# A Minibinder on a Short Chain Dehydrogenase

The surface covered by the binder lies where two helices flank exposed strands of a short chain dehydrogenase from Rhodococcus kyotonensis. It offers aromatic rings and aliphatic side chains, bordered by charged and polar groups.

Target sequence: MNSTVFVVDDHLGVGLEIAHELVRVGVQRIGFVSRDAGAGDAAATEIFRSASGVWALSASGDPDSPAEARRMVAELSASLGEPDVLVEVSDAPTAVRAELLQAMRSIGQGIVVDVGSNDEHGSSSGGVAMYSVNGAADAAKVVVARLRS

Starting binder, 71 residues: SKEELKDEFVERIKKANKEELRKFLEEIKEEYPGVLTDEKIDEFVEFAGKMIIEHFAKRVANYIVEGIEEQ

A model of the two together, with the target as the first chain:
């Protein structure tokens, strides 16, 4: 599976779990965005070592700052390619989400998964499928189902 | 130290073209059996030039140093 996935998670617990499940099903490019540079680098290192052919990187900064979000997305995209999927482990939409949604909508395709909501639901806007799920297993299942369809 | 070795490998990888990179990786394979396979060397050489050089060099150097340390 030649997809690029970005995972936004400040402290990389649930986001790393999701990334492992995505690698298991063949995702080969994973970019982590986190406030915690150490946790992000450790997560990318762990994923890079977990399987052949997978490449993982991290970028750190304030995901609620539009300027930093643009920088982090540009940095990861330059090495990993434009993401097909955003997985966001956050209580509220971030500036990273806004940056990626704009890009996905401009080409009319993409998947956004928000993790940690009590209200699970799906919708679509401008060719971008958007989901809210409660946990890592559900997030990975949604990503896999959409990438394989 | 592990960090110093990693930094030295990063700089060597950043300055290498694909032929030099393959030669370096083959030397590592010979000196530290079990750290690199032929398949992994092919992967790294193929991927060279397809991402920001700093990102690439850090990933490859870390892979090698972690592998050496596990022996």

The target's Trp55 and Leu57 lie on a strand, with its Arg29 on another. One target helix carries Asp41, Thr45, Phe48 and Arg49, and the other Glu75, Ala78 and Ser79. The binder faces them with its third and fourth helices and the connecting loop.

All structures and binding outcomes here are computational estimates, and none has been measured. Each candidate is made from the running best, initially the starting design, and compared with it. Residues belong to the binder unless assigned to the target.

## 1. Phe44 to Arg

Phe44, in the third helix, rests against the target's Phe48 and Trp55. Replacing it with Arg is predicted to weaken binding sharply, and no reliable bound structure emerges. The likely cost is exchanging a flat, nonpolar ring for a flexible, charged chain that is hard to bury.

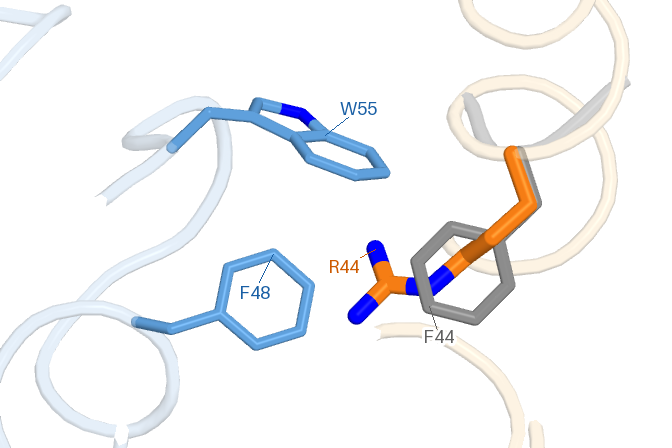
Phe44 to Arg is overlaid on the earlier pose beside the target's Phe48 and Trp55, with the old side chain gray, the new one orange and target residues blue. In every panel, a dashed line is a polar contact in that particular model; the text goes by what most predictions agree on, which may be fewer bonds.

## 2. Phe44 to Tyr, Phe47 to Val

Both phenylalanines touch the target's Trp55, and Phe47, a helical turn beyond Phe44, also lies against the target's Arg29. The pair of substitutions is computed to be highly unfavorable, leaving the binder's placement uncertain. Tyr may bring a hydroxyl into nonpolar surroundings, while Val shortens the reach of position 47. Either could be responsible.

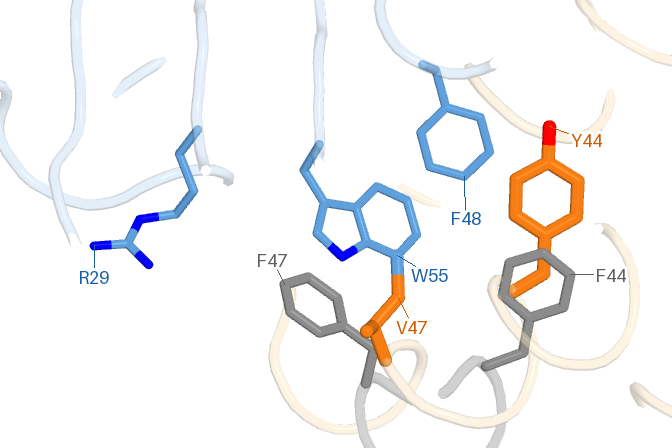
Phe44 to Tyr and Phe47 to Val are shown with the target's Arg29, Phe48 and Trp55.

## 3. Val60 to Lys

Val60, in the fourth helix, only grazes the target's Trp55. Lys here is predicted to diminish binding greatly, and the complex cannot be modelled with confidence. So light a contact hardly explains the loss, though a long, charged chain may fit poorly beside the indole ring or disturb the binder's own packing.

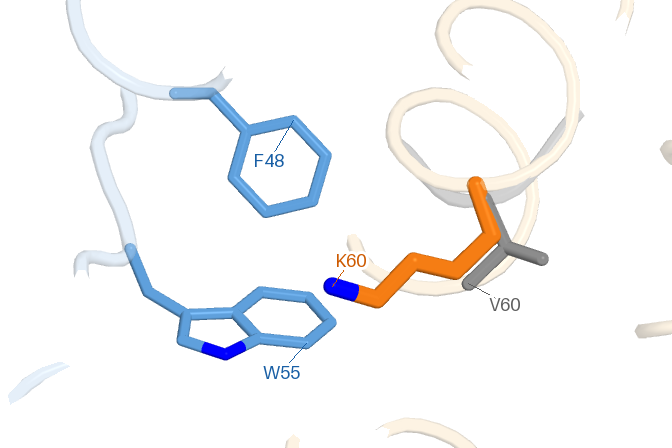
Val60 to Lys is overlaid on the earlier pose near the target's Phe48 and Trp55.

## 4. Phe47 to Leu, Lys50 to Gln

Phe47 spans the target's Arg29 and Trp55, whereas Lys50, in the loop, just brushes the target's Ser79. This candidate is predicted to weaken binding severely and yields no dependable pose. Leu is hydrophobic but lacks a broad aromatic face, a plausible cause that cannot be separated from the change at position 50.

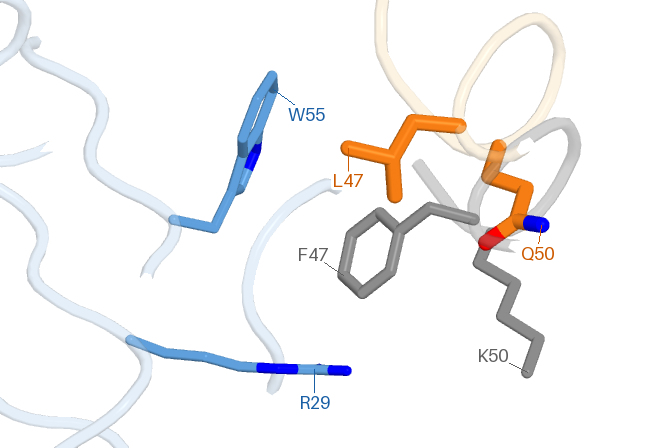
Phe47 to Leu and Lys50 to Gln are shown with the target's Arg29 and Trp55.

## 5. Glu43 to Ala, Arg59 to Glu

Glu43, in the third helix, hydrogen-bonds to the target's Trp55 and Gly53 backbone. Arg59, in the fourth, forms a salt bridge with the target's Asp41, hydrogen-bonds to its Thr45 and Ala44 backbone, and lies along its Phe48, Trp55 and Leu57.

Together the substitutions are computed to be strongly unfavorable, with no credible docked arrangement. Ala has no side-chain hydrogen-bonding group, and Glu59 would put negative charge near the target's Asp41. Both may contribute.

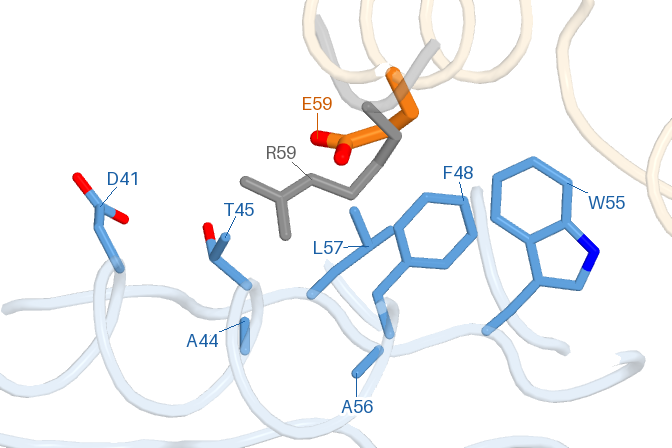
Arg59 to Glu is shown with target residues including Asp41, Thr45, Phe48 and Trp55.

## 6. Glu43 to Ser

Here only Glu43 changes, the residue that bonds to the target's Trp55 and Gly53 backbone. Ser is predicted to boost binding substantially, and this candidate becomes the running best.

Ser43 keeps the hydrogen bond to the target's Trp55 and gives up the one to its Gly53. Nearby, Lys40 now leans on the target's Phe48 and bonds to the backbone of its Phe48 and Ala51. A small, neutral hydroxyl probably satisfies the indole at less cost in desolvation than a carboxylate, and may let the helix settle more favorably.

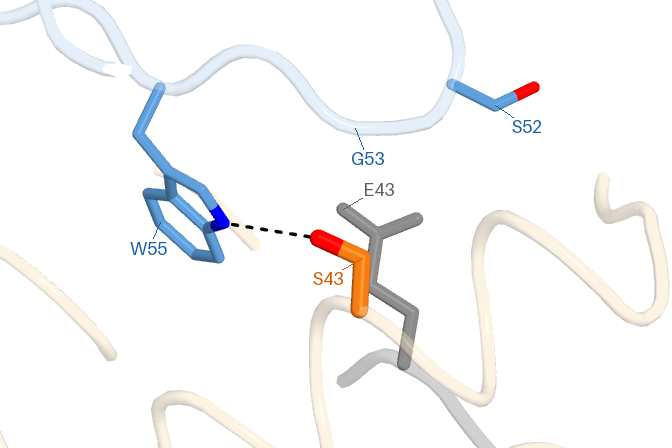
Glu43 to Ser is shown with the target's Ser52, Gly53 and Trp55.

## 7. His55 to Gln

His55, in the fourth helix, sits against the target's Leu57 and Glu75 and hydrogen-bonds to its Ser79. Gln is predicted to weaken binding, so His stays for now. The amide preserves the hydrogen bond but loses the packing, suggesting that it fills this space less well than the ring in the present setting.

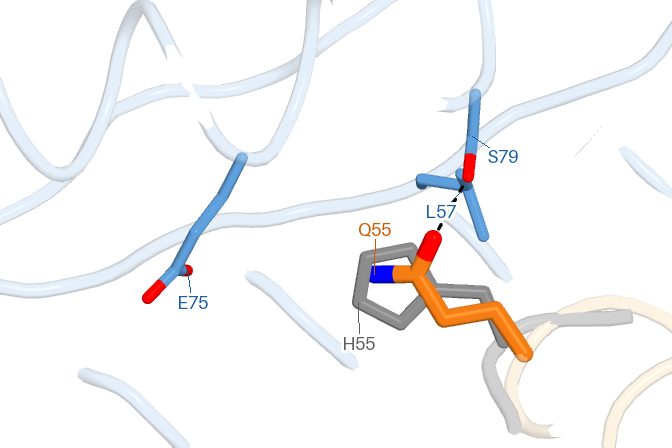
His55 to Gln is shown with the target's Leu57, Glu75 and Ser79.

## 8. Glu66 to Asp, Glu70 to Gln

These glutamates, toward the end of the fourth helix, each form a salt bridge with the target's Arg49. The double substitution is computed to be favorable, and both changes enter the running best.

Asp66 and Gln70 scarcely reach the target's Arg49, which instead gains a hydrogen bond with the backbone of Tyr63. Exposed salt bridges often contribute little because water competes for both charges, so this exchange may be worthwhile. Neither substitution can be credited individually.

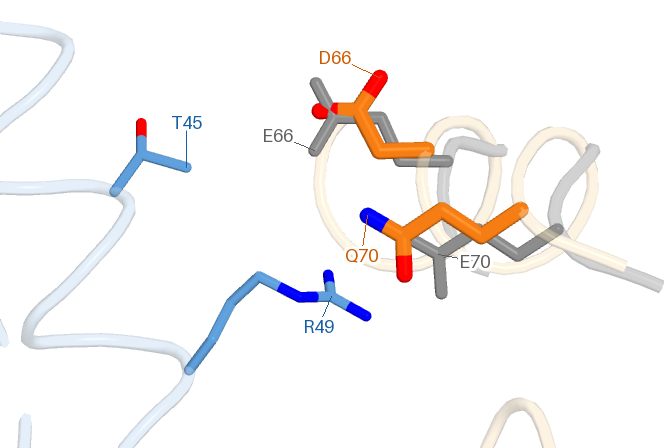
Glu66 to Asp and Glu70 to Gln are shown with the target's Thr45 and Arg49.

## 9. His55 to Gln, Arg59 to Ala

His55 still contacts the target's Leu57, Glu75 and Ser79. Arg59 pairs with the target's Asp41, bonds to its Thr45 and covers its Ala44, Phe48 and Trp55. Changing both is predicted to strengthen binding, making this the running best.

Ala59 touches only the target's Phe48, and Gln55 now retains both the packing and the hydrogen bond of His. Lys58 takes over the salt bridge to the target's Asp41, Asn62 meets the target's Thr45, and Ile52 reaches the target's Glu75, although Lys40 loses the contacts gained in candidate 6. Removing the bulky Arg may let the helix reseat in a way that suits Gln55, but Ala59 is never tested alone.

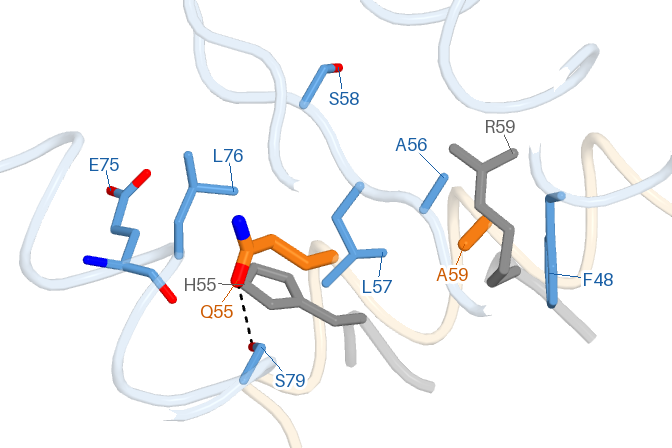
Arg59 to Ala and His55 to Gln are shown with target residues including Phe48, Leu57, Glu75 and Ser79.

## 10. Phe47 to Arg

Phe47 continues to lie against the target's Arg29 and Trp55. Arg in its place is predicted to diminish binding and is not kept. It still touches the target's Trp55 and adds a hydrogen bond to the backbone of its Ser79, but leaves its Arg29. The new bond apparently cannot repay the loss of the phenyl ring, and like charges may also repel.

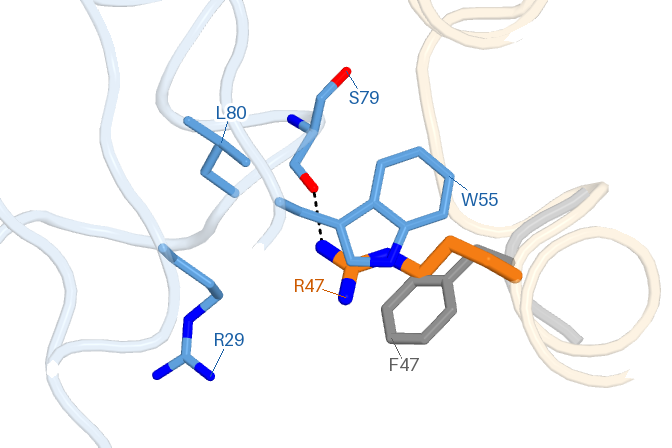
Phe47 to Arg is shown with the target's Arg29, Trp55, Ser79 and Leu80.

## 11. Met51 to Ile, Gly67 to Gln

Met51 extends from the loop onto the target's Trp55 and Ser79, while Gly67, in the fourth helix, has only marginal contact with the target's Arg49. The combination is computed to be very unfavorable, and no trustworthy complex results. Branched Ile may not follow the path of flexible Met, or Gln may add bulk where there is little room.

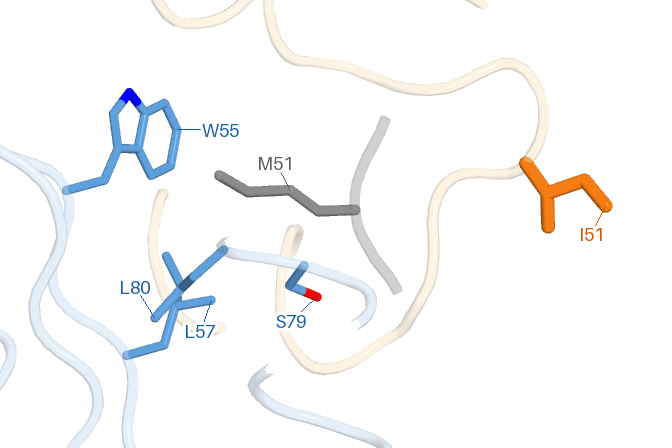
Met51 to Ile is overlaid on the earlier pose with the target's Trp55, Leu57, Ser79 and Leu80.

## 12. Ser43 to Pro, Tyr63 to Arg

Ser43 hydrogen-bonds to the target's Trp55. Tyr63, in the fourth helix, covers the target's Phe48 and Arg49 and bonds to the latter through its backbone. A large weakening of binding is predicted, with the pose left unresolved. Pro removes the hydroxyl and tends to disrupt helices, while Arg63 would bring positive charge beside the target's Arg49. Either might suffice.

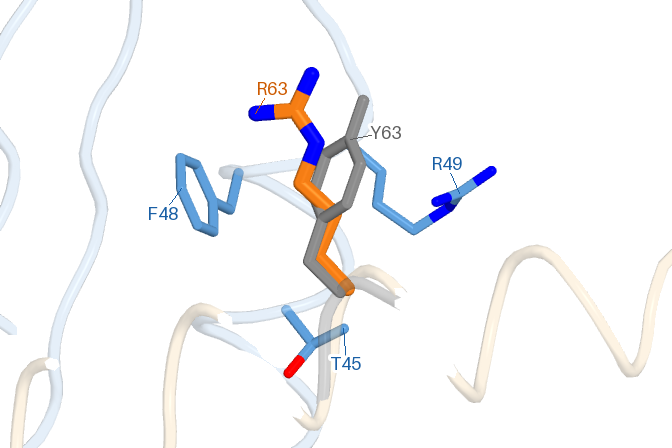
Tyr63 to Arg is overlaid on the earlier pose with the target's Thr45, Phe48 and Arg49.

## 13. Ala59 to Val, Gly67 to Gln

Ala59 nestles against the target's Phe48, and Gly67 lies at the fringe of its Arg49. Enlarging both is predicted to diminish binding drastically, without a convincing bound model. Val branches close to the backbone and may crowd the reseated helix. Gln67 also appears in candidate 11, so it could underlie both losses, though it is never isolated.

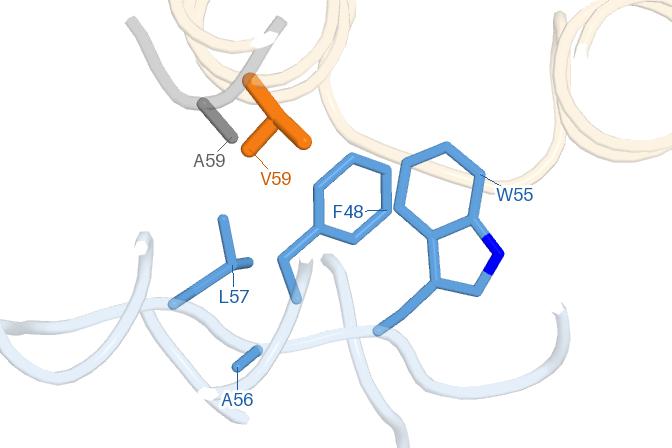
Ala59 to Val is shown with the target's Phe48, Trp55, Ala56 and Leu57.

## 14. Lys58 to Tyr

Lys58, in the fourth helix, lies against the target's Asp41 and forms a salt bridge with it. Tyr is computed to be markedly unfavorable.

The phenol still touches and hydrogen-bonds to the target's Asp41, but the charge pairing is gone. Ala59 also parts from the target's Phe48, and Asn62 from its Thr45. This salt bridge may help hold the helix in place, or the rigid ring may push it away.

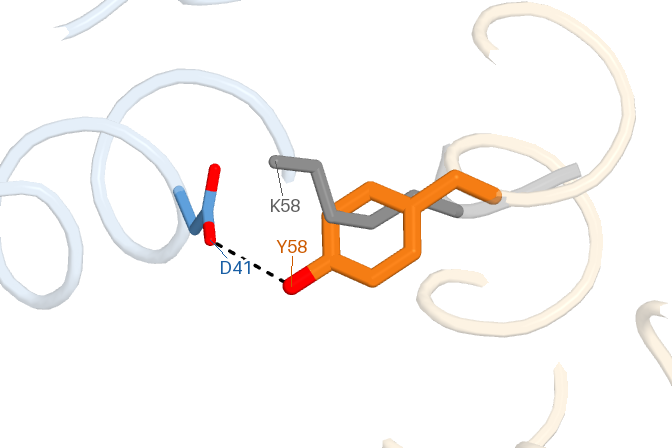
Lys58 to Tyr is shown with the target's Asp41.

## 15. Ser43 to Met, Phe47 to Trp

Ser43 bonds to the target's Trp55, while Phe47 contacts both that residue and the target's Arg29. The larger pair is predicted to weaken binding and is set aside. Met43 lies against the target's Gly53 and Trp55 without the hydrogen bond, and Trp47 touches the target's Trp55 but not its Arg29. Extra hydrophobic bulk seems a poor trade for these specific contacts.

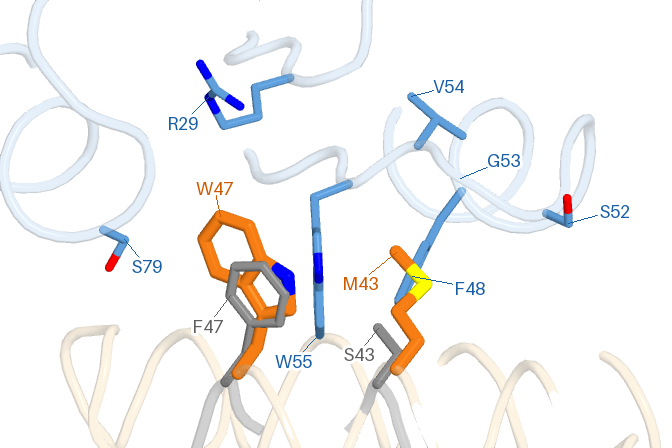
Ser43 to Met and Phe47 to Trp are shown with target residues including Arg29, Gly53 and Trp55.

## 16. Ile52 to Ser, Tyr63 to Lys

Ile52, in the loop, rests on the target's Glu75 and Ala78, and its backbone bonds to the target's Ser79. Tyr63 covers the target's Phe48 and Arg49. These substitutions are computed to be deeply unfavorable, and the binding mode becomes uncertain. Both remove nonpolar surface, probably loosening the hold on both target helices, and Lys may be repelled by the target's Arg49.

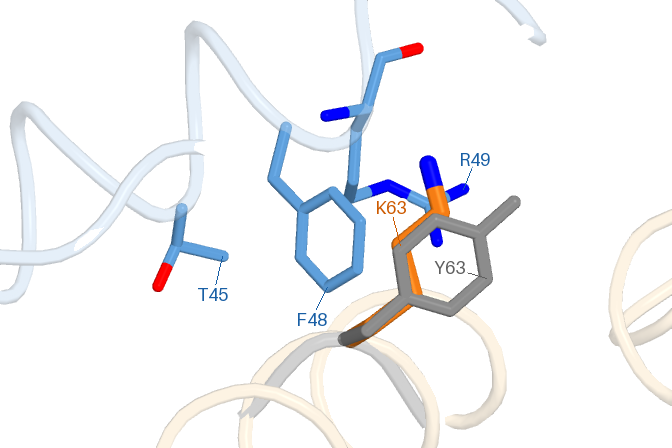
Tyr63 to Lys is overlaid on the earlier pose with the target's Thr45, Phe48 and Arg49.

## 17. Ser43 to Lys, Tyr63 to Leu

Ser43 supplies its hydrogen bond to the target's Trp55, and Tyr63 lies over the target's Phe48 and Arg49. The candidate is predicted to weaken binding greatly.

Leu63 preserves the contacts of Tyr, but Lys43 merely skims the target's Ser52 and Trp55, and Phe47 loses the target's Arg29. This pattern points toward position 43, although a cost from the smaller Leu cannot be excluded.

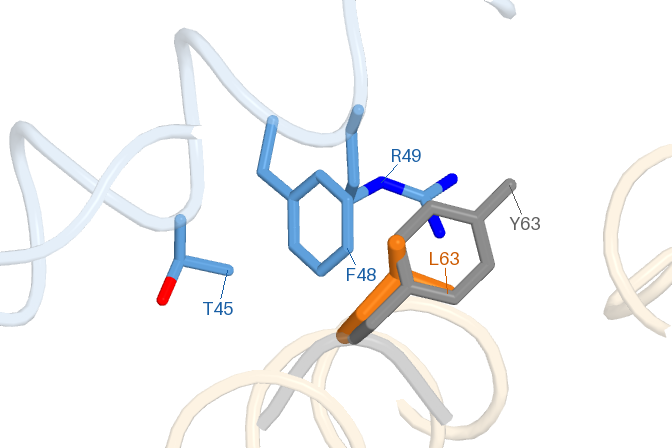
Tyr63 to Leu is shown with the target's Thr45, Phe48 and Arg49.

## The resulting design

Candidate 9 is the overall best, carrying Glu43 to Ser, His55 to Gln, Arg59 to Ala, Glu66 to Asp and Glu70 to Gln. Its interface is modelled with confidence, and it is predicted to bind much more strongly than the starting design.

Final sequence: SKEELKDEFVERIKKANKEELRKFLEEIKEEYPGVLTDEKIDSFVEFAGKMIIEQFAKAVANYIVDGIEQQ

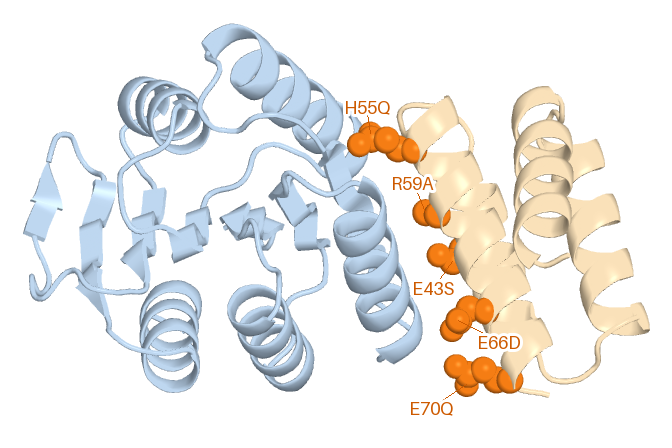
The final complex shows the target in pale blue, the binder in pale orange and the side chains that differ from the start as orange spheres.

## What this target wants

The predictions favor a nonpolar cover over the target's Trp55 and Phe48, supplied by Phe44, Phe47, Met51, Phe56, Val60 and Tyr63, with Ile52 on the target's Glu75 and Ala78. Positive charge at 44, 47 or 60 is disfavored, and no alternative tried at 47 improves on Phe.

Around this core, they favor a small hydroxyl at 43 for the target's Trp55 and Lys58 for its Asp41. Gln55 bonds to the target's Ser79 but is favored only in the company of Ala59. Salt bridges from 66 and 70 to the target's Arg49 appear dispensable.

Long side chains at 43, positive charge at 63, Glu or Val at 59 and added bulk at 67 all merit caution, though the evidence against these replacements comes from paired substitutions.